Student: The target is an acyl carrier protein from an unclassified Pseudomonas: METKRDKTQLTKAIIDLFVSTIGFIPRDAVTLKTNFIRDFAIIDDDLTCFMMQVKWQYQLKPEAGDWERIETIEEVVDLILAKPDL

The starting binder is a nanobody: QVQLVESGGGSVQAGGSLRLSCVASGDTFGILMIGWFRQAPGKEREGVAALFKRNRGTYYADSVKGRFTVSLDNAKNTVYLQMNSLKPEDTALYYCAADAKPPGSSSWADVPEYWGQGTQVTVSA

Co-folded model of the target and the binder:
């Protein structure tokens, strides 16, 4: 299915962006299940910068509260996939 | 608080170039994104280019890729937008914007926290 290949490529891109933004996390330590809060002591500025880049790169216009519930890489990927029409 | 002041707008013929400047002052340490938006008459405001300070990432709208370049001079707290090969459809009011809000803020997802007053760019055919 086209969706499976899209999710795989998107997951790789999001993990790459996360690692490049945070700077101290080995790429092999990051998976879809990675939780920004529980698994790493991420400083709020680093997470904010990551989320800003996701918003801009994928032209997201999230509803109020969408970002507040996101804690994992998979939830970021799913948010992007739920925004059809680009 | 952060203040943003744009300059460098003007009128130019198609194919020409302009460089916009945005000087940031105040509590600029916490800024994570500085970028450029534009609004043409009768259209919604759109993001044009952005620079993300943590990893020096950049974003460009498809309509400007290869023609516009965003850059930062840290010594001057100044962000530039170099606009080459200008087209009439680039005519708009251009805004500098900056954001330091954490994720989960009620408004950060849609609207940057700080805005300049805008500088007009007019490209004639």
């Amino acid at each position: 299915m086209e969706t499976k290949r899209d999710k795989t490529q998107l997951t790789k891109a999001i993990i790459d962006l996360f690692v490049s933004t945070i700077g101290f996390i080995p790429r092999d330590a990051v998976t879809l299940k990675t939780n920004f809060i529980r698994d790493f002591a991420i400083i709020d500025d680093d997470l904010t910068c990551f989320m800003m880049q996701v918003k801009w790169q994928y032209q997201l216009k999230p509803e109020a509260g969408d970002w507040e519930r996101i804690e994992t890489i998979e939830e970021v990927v799913d948010l992007i996939l739920a925004k059809p029409d680009l | 608080q952060v203040q943003l002041v744009e300059s460098g707008g003007g009128s130019v013929q198609a194919g020409g170039s302009l460089r916009l400047s945005c000087v940031a002052s105040g509590d600029t340490f916490g800024i994570l994104m500085i970028g450029w938006f534009r609004q043409a008459p009768g259209k919604e405001r759109e993001g044009v280019a952005a620079l993300f300070k943590r990893n020096r990432g950049t974003y460009y709208a498809d309509s400007v890729k290869g023609r516009f370049t965003v850059s930062l001079d840290n010594a001057k707290n100044t962000v530039y937008l170099q606009m080459n090969s200008l087209k009439p459809e680039d005519t708009a009011l251009y805004y500098c914007a900056a954001d330091a809000k954490p994720p989960g803020s009620s408004s950060w997802a849609d609207v940057p926290e700080y805005w300049g007053q805008g500088t007009q760019v007019t490209v004639s055919a």

How does it sit on the target?

Tutor: It lies across a mostly helical surface. Binder M33, F37, A50, F52 and Y59 gather around target W56, while binder L32, F52, D99 and W108 meet target M52. In CDR2, R54 forms salt bridges with target D45 and D46, and N55 hydrogen-bonds to target S20, T21 and Q53. Numbering is sequential along each chain, with no antibody scheme. All structures and outcomes here are predicted, and none is measured.

Student: What does the binder's L32→T/G104→W do?

Tutor: This candidate is predicted to bind more weakly than the start, which remains our reference, the best design so far. L32 rests against target D45, T48 and M52, and G104 grazes target E68. The mutant cannot be placed reliably, so contacts don't show whether the smaller threonine or the bulky tryptophan is responsible.

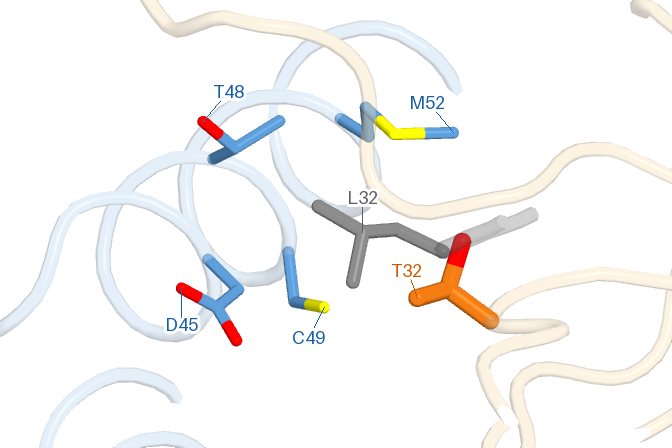
L32→T, with the old side chain gray, the new one orange, and target D45, T48, C49 and M52 blue. In every panel, a dashed line is a polar contact in that particular model; some don't hold up in repeat predictions, and the text doesn't count them.

Student: And M33→F/S106→N?

Tutor: The pair is computed to be unfavorable. M33 lies against target W56 and S106 just reaches target E68, but no dependable arrangement emerges after mutation. A rigid ring may fit less readily than flexible methionine, though neither change is isolated.

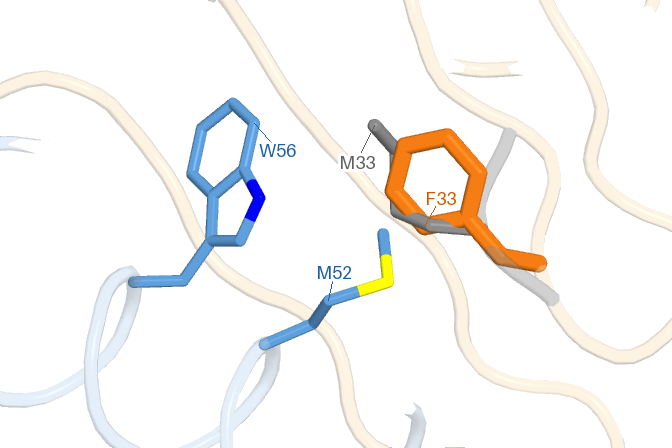
M33→F beside target M52 and W56.

Student: What about R54→K in CDR2?

Tutor: The modelled interface improves, and this becomes the reference. Lysine keeps the salt bridges to target D45 and D46 and adds packing against D46, while binder L32 gains target C49. The slimmer side chain may settle more easily into this acidic patch while supplying the same charge.

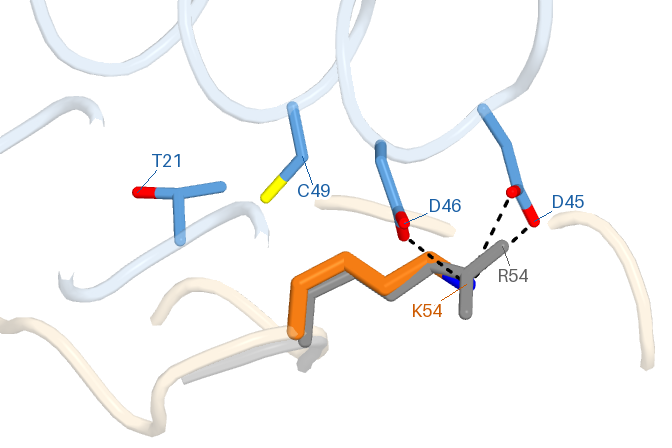
R54→K with target T21, D45, D46 and C49.

Student: Suppose we add I34→L/A100→G.

Tutor: That candidate is predicted to bind more tightly, so both mutations carry forward. Position 34 in CDR1 has no lasting target contact either way. In CDR3, A100 skims target M52, and glycine skims T48 too. Binder K54 actually loses its salt bridge to target D45, so the contacts don't explain the gain.

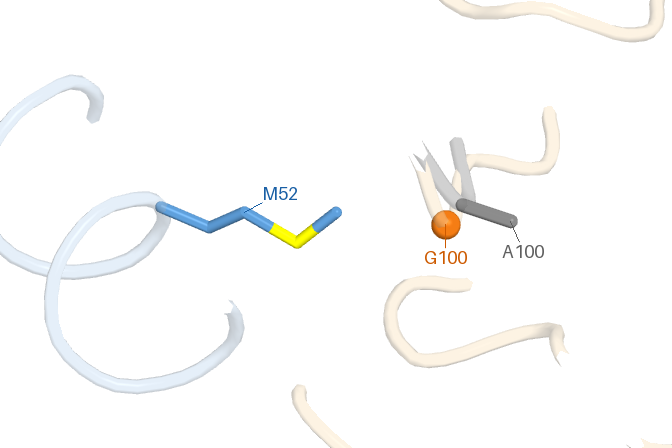
A100→G near target M52.

Student: How does A109→Y/E113→A in CDR3 fare?

Tutor: It is less likely to bind, by the model. Tyrosine keeps the backbone hydrogen bond to target K55 and adds packing on P62, A64 and W67; binder position 113 stays off the interface. But the nanobody shifts, parting L32 from target M52 and M33 from target W56. Those hydrophobic losses may outweigh the additions.

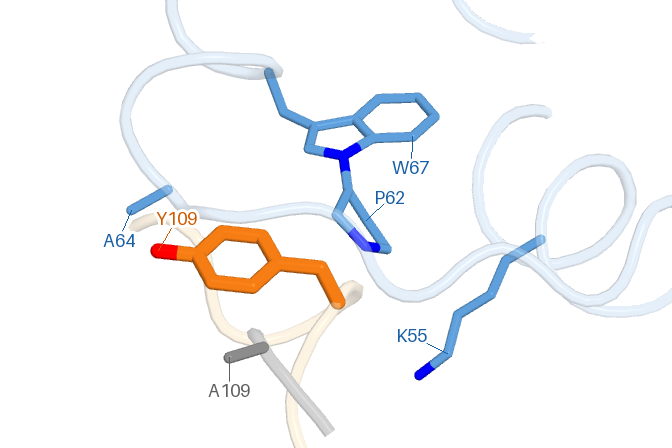
A109→Y with target K55, P62, A64 and W67, the old binder laid onto the new pose.

Student: What happens with N55→T?

Tutor: The modelled interface deteriorates. Threonine still touches target T21 and hydrogen-bonds to Q53, but loses asparagine's bonds to S20 and T21. In this setting, its hydroxyl seems an incomplete substitute for the longer amide.

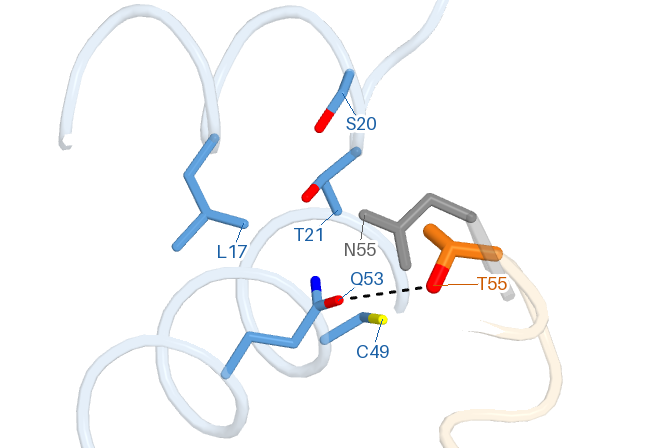
N55→T among target S20, T21 and Q53.

Student: And Y59→N/P102→G?

Tutor: Binding is predicted to be much weaker. Asparagine still meets target W56 and Q57 but lacks tyrosine's hydrogen bond to Q59. Glycine gives up proline's faint contact with target T48, and binder L32 and M33 lose target M52 and W56, respectively. The missing aromatic ring, a looser CDR3, or both could be responsible.

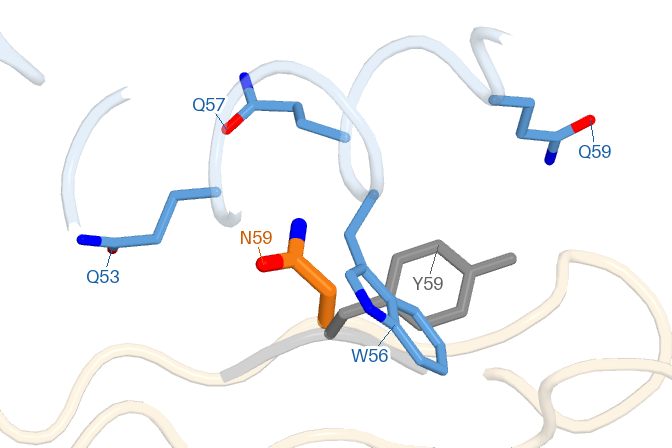
Y59→N with target Q53, W56, Q57 and Q59.

Student: What comes of N55→Y/P103→M?

Tutor: It is computed to be strongly unfavorable. Tyrosine trades hydrogen bonds with target S20, T21 and Q53 for bonds to D46. Methionine keeps proline's contacts in the reference, target M51 and W67, and adds L47 and T48. However, the binder moves, and its K54 stops packing on target D45 and C49. The larger side chains may gain contacts at the expense of overall fit.

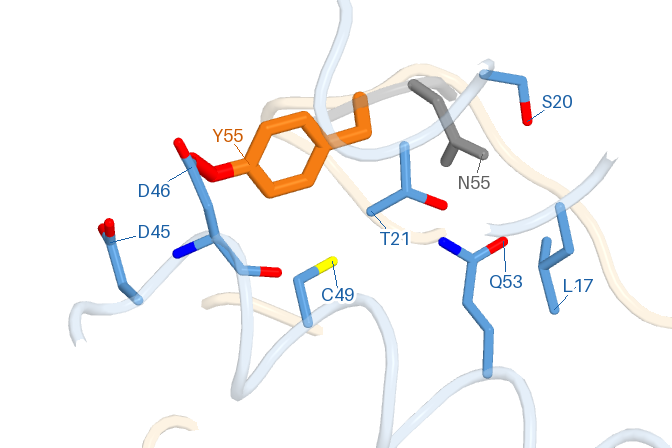
N55→Y with target S20, T21, D46, C49 and Q53.

Student: What about P103→G/G104→S?

Tutor: The model makes this candidate less likely to bind. P103's packing on target M51 and W67 disappears, as does G104's light touch on target W67 and E68, and the pose changes. Proline may supply both a nonpolar surface and loop stiffness, but serine could share the blame.

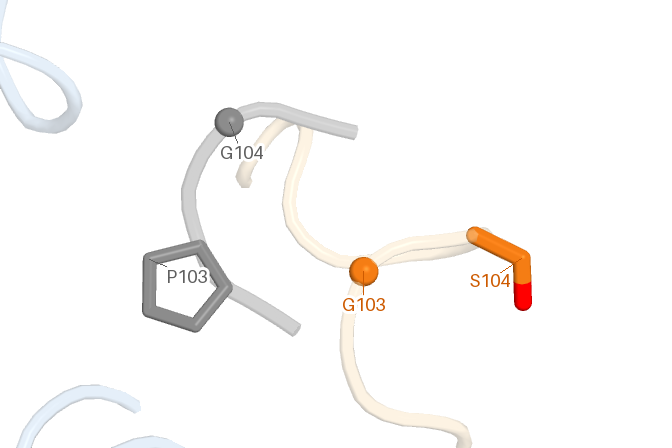
P103→G/G104→S, with the old binder laid onto the new pose.

Student: And N55→L/Y59→R/K101→M/D110→H together?

Tutor: They are predicted to weaken binding greatly, with no trustworthy pose. Leucine cannot make N55's side-chain hydrogen bonds, and arginine replaces the ring beside target W56 with a charged group. K101 only brushes target T48 and M52 in the reference, as D110 does target K55, but the effects cannot be separated.

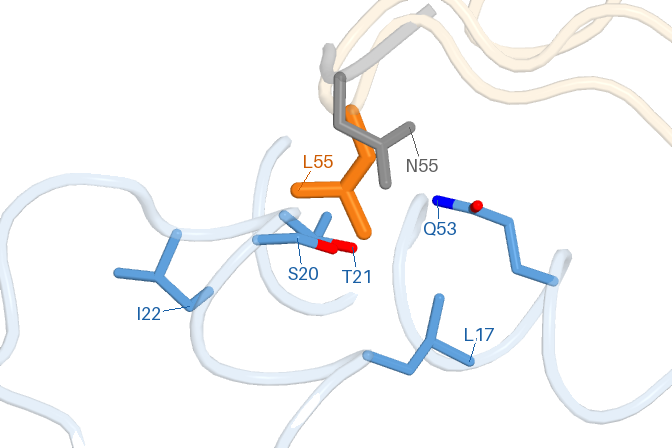
N55→L laid onto the earlier pose, near target S20, T21 and Q53.

Student: What does F52→M do alone?

Tutor: The candidate is far less likely to bind, by the model. Binder F52 spans target M52, Q53 and W56, and with methionine there the complex has no reliable placement. A broad, rigid ring probably supports that patch in a way a flexible hydrophobic chain cannot.

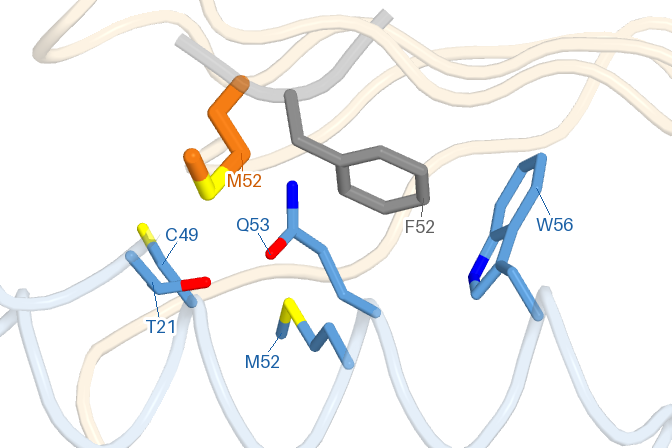
Binder F52→M facing target M52, Q53 and W56.

Student: How about G57→D/W108→Y?

Tutor: The modelled interface deteriorates sharply. Position 57 hardly meets target Q53 before or after. In this reference, W108 lies on target P62, E63 and A64, with a backbone hydrogen bond to K55; tyrosine sits on target T48 and M51 instead. The binder shifts, and its K54 loses packing on target D45 and D46. Either mutation could drive that.

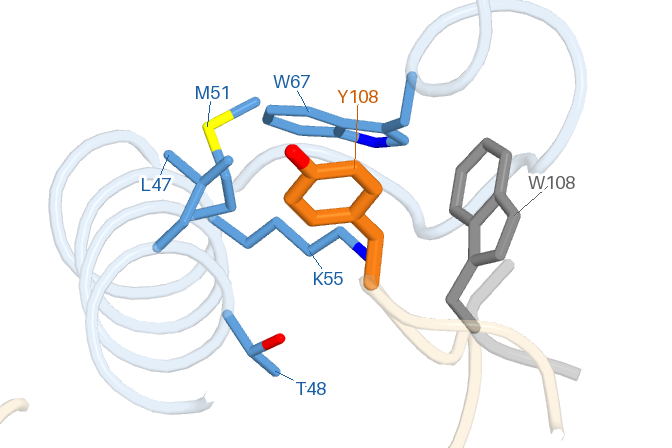
W108→Y with target T48, M51 and K55, the old binder laid onto the new pose.

Student: And A109→Y by itself?

Tutor: Predicted binding is about unchanged, so the reference stays. The backbone bond to target K55 persists, and new packing on target P62 brings no evident benefit. This suggests that the earlier pair's setback involves E113→A, alone or in combination.

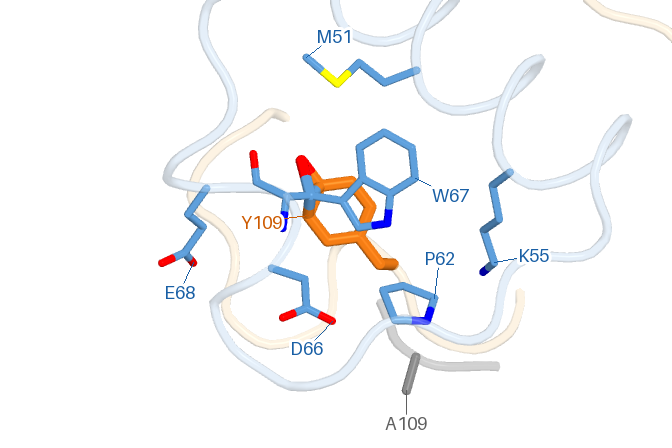
A109→Y near target K55, P62 and W67, the old binder laid onto the new pose.

Student: What follows from Y59→L?

Tutor: It is predicted to bind far more weakly, and no convincing pose remains. Tyrosine lies against target W56 and Q57 and hydrogen-bonds to Q59. Leucine offers neither ring nor hydroxyl, so hydrophobicity alone appears insufficient.

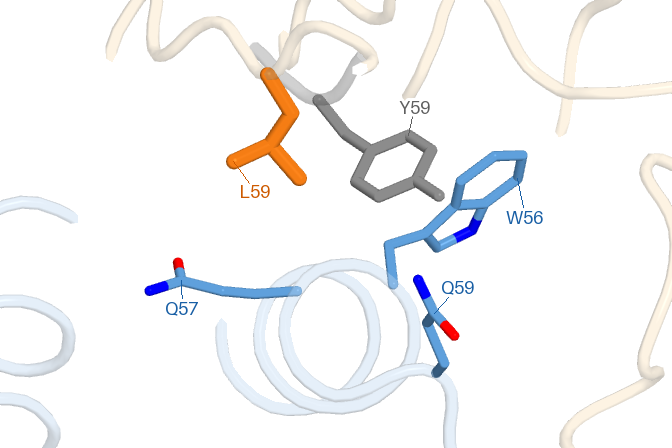
Y59→L beside target W56, Q57 and Q59.

Student: What about L32→Y/K54→R?

Tutor: The combination is computed to be highly unfavorable. Both positions lose packing on target D45, although tyrosine keeps target T48, C49 and M52, and arginine keeps the salt bridge to target D46. Restoring arginine reverses an earlier gain, and tyrosine may crowd the same patch, but its share is unknown.

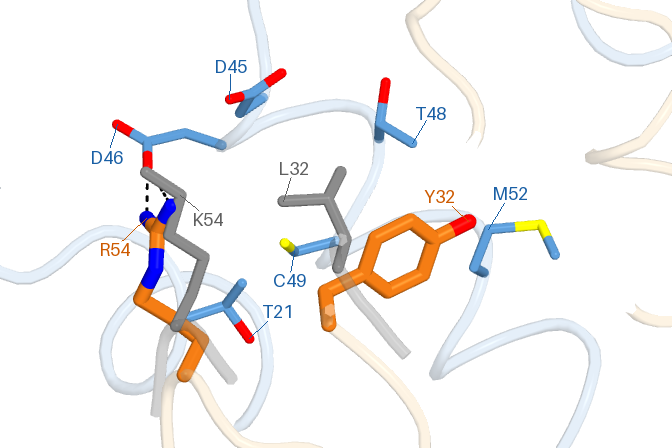
L32→Y/K54→R with target D45, D46, T48, C49 and M52.

Student: And N55→T/G57→N/D99→E/A109→Y?

Tutor: The modelled interface improves, and all four enter the reference. In a shifted pose, binder T55, N57 and Y59 all hydrogen-bond to target Q53, whose amide can both donate and accept. N55's bonds to target S20 and T21 go, but binder K54 now bonds to the target T21 backbone. E99 keeps target M52, and Y109 swaps the bond to target K55 for packing on W67 and E68. Since N55→T alone is unfavorable and A109→Y neutral, context seems to matter, and no single mutation earns the credit.

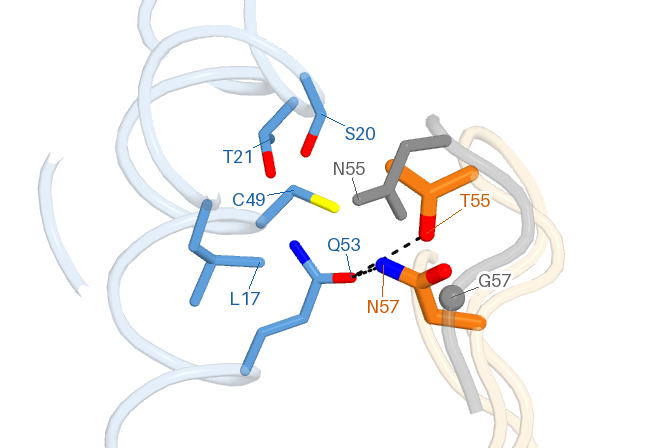
N55→T/G57→N with target S20, T21 and Q53.

Student: What does P102→R/P112→S do?

Tutor: Tighter binding is predicted, making this the reference. Neither CDR3 position holds a target contact before or after, though binder L32 regains target C49. An effect on loop shape is possible, but the contacts leave the result largely unexplained.

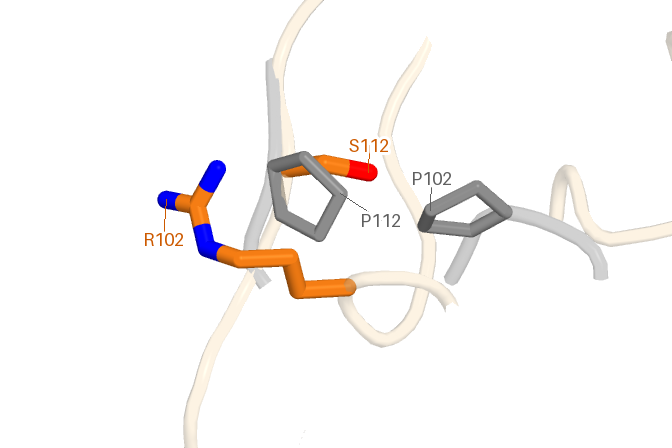
P102→R/P112→S, with the old binder laid onto the new pose.

Student: How does W108→I fare?

Tutor: It is computed to be unfavorable. W108 now reaches target F36, I37, D44, L47, M51 and W67. Isoleucine keeps only D44 and L47 of these, along with the backbone hydrogen bond to target T48. It is probably too small to cover this mostly hydrophobic surface.

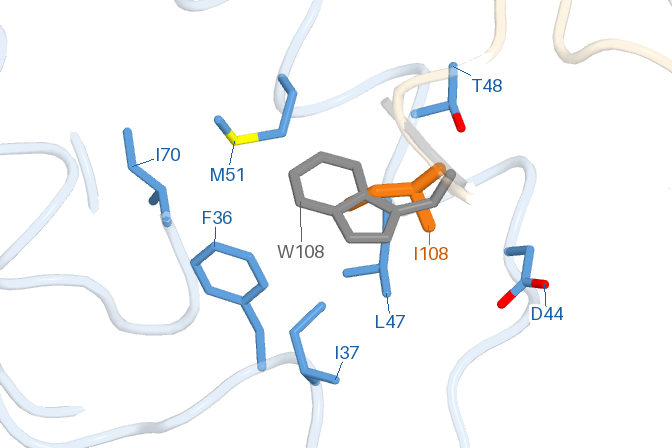
W108→I with target F36, I37, D44, L47, T48 and M51.

Student: And L32→Y/K54→S/Y59→M/W108→D?

Tutor: That candidate is much less likely to bind, by the model. Aspartate loses tryptophan's packing and puts a negative charge near target D44. Serine loses the salt bridge to target D46 and the bonds to the target T21 and I22 backbone. Y32 retains only target T48, while M59 preserves packing but drops the hydrogen bond to target Q53. Any of these may contribute.

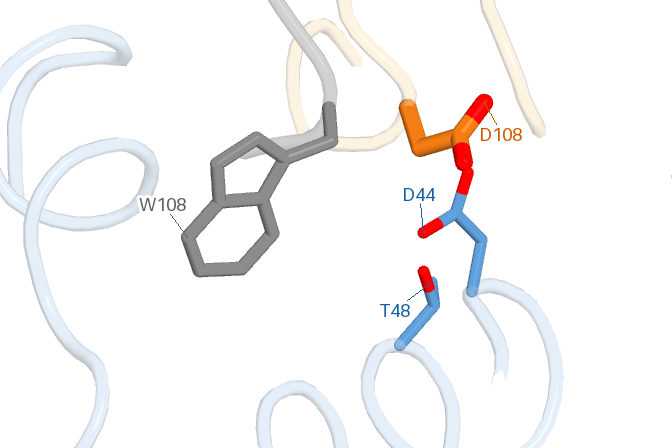
W108→D near target D44 and T48, the old binder laid onto the new pose.

Student: Which design comes out best overall?

Tutor: The one carrying I34→L/K54 in place of R54 and the later additions, in full I34→L/R54→K/N55→T/G57→N/D99→E/A100→G/P102→R/A109→Y/P112→S. It has a confidently modelled interface and is predicted to bind far more tightly than the start: QVQLVESGGGSVQAGGSLRLSCVASGDTFGILMLGWFRQAPGKEREGVAALFKKTRNTYYADSVKGRFTVSLDNAKNTVYLQMNSLKPEDTALYYCAAEGKRPGSSSWYDVSEYWGQGTQVTVSA

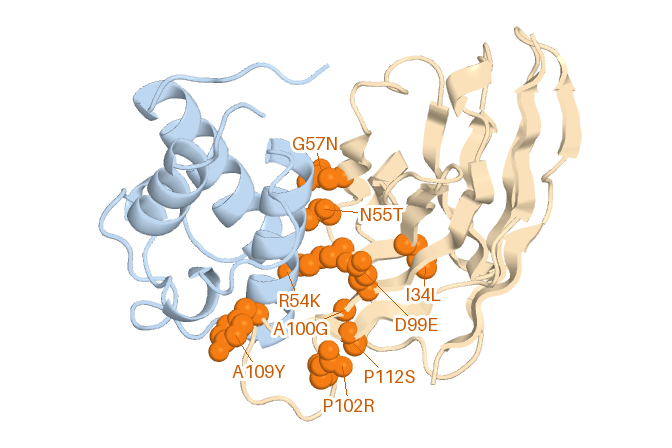
The final complex, with the target pale blue, the binder pale orange, and side chains that differ from the start as orange spheres.

Student: So what does this target want from a binder?

Tutor: The predictions favor aromatic side chains on its hydrophobic patches: binder F52 over target M52 and W56, binder Y59 beside target W56, and binder W108 against target F36, I37, L47, M51 and W67. They favor lysine at binder position 54, near target D46, and keeping L32 against target T48, C49 and M52, although its replacements appear only in combinations. Compact polar residues at binder 55 and 57 suit target Q53 in the best design, but threonine at 55 is favorable only as part of a group.

They disfavor giving up those aromatic rings, even for other hydrophobic side chains. Combined mutations also caution against a bulky or nonpolar residue at 55 and an acid near target D44. Extra CDR3 contacts are no assurance of tighter predicted binding, so judge each alongside what the rest of the interface loses.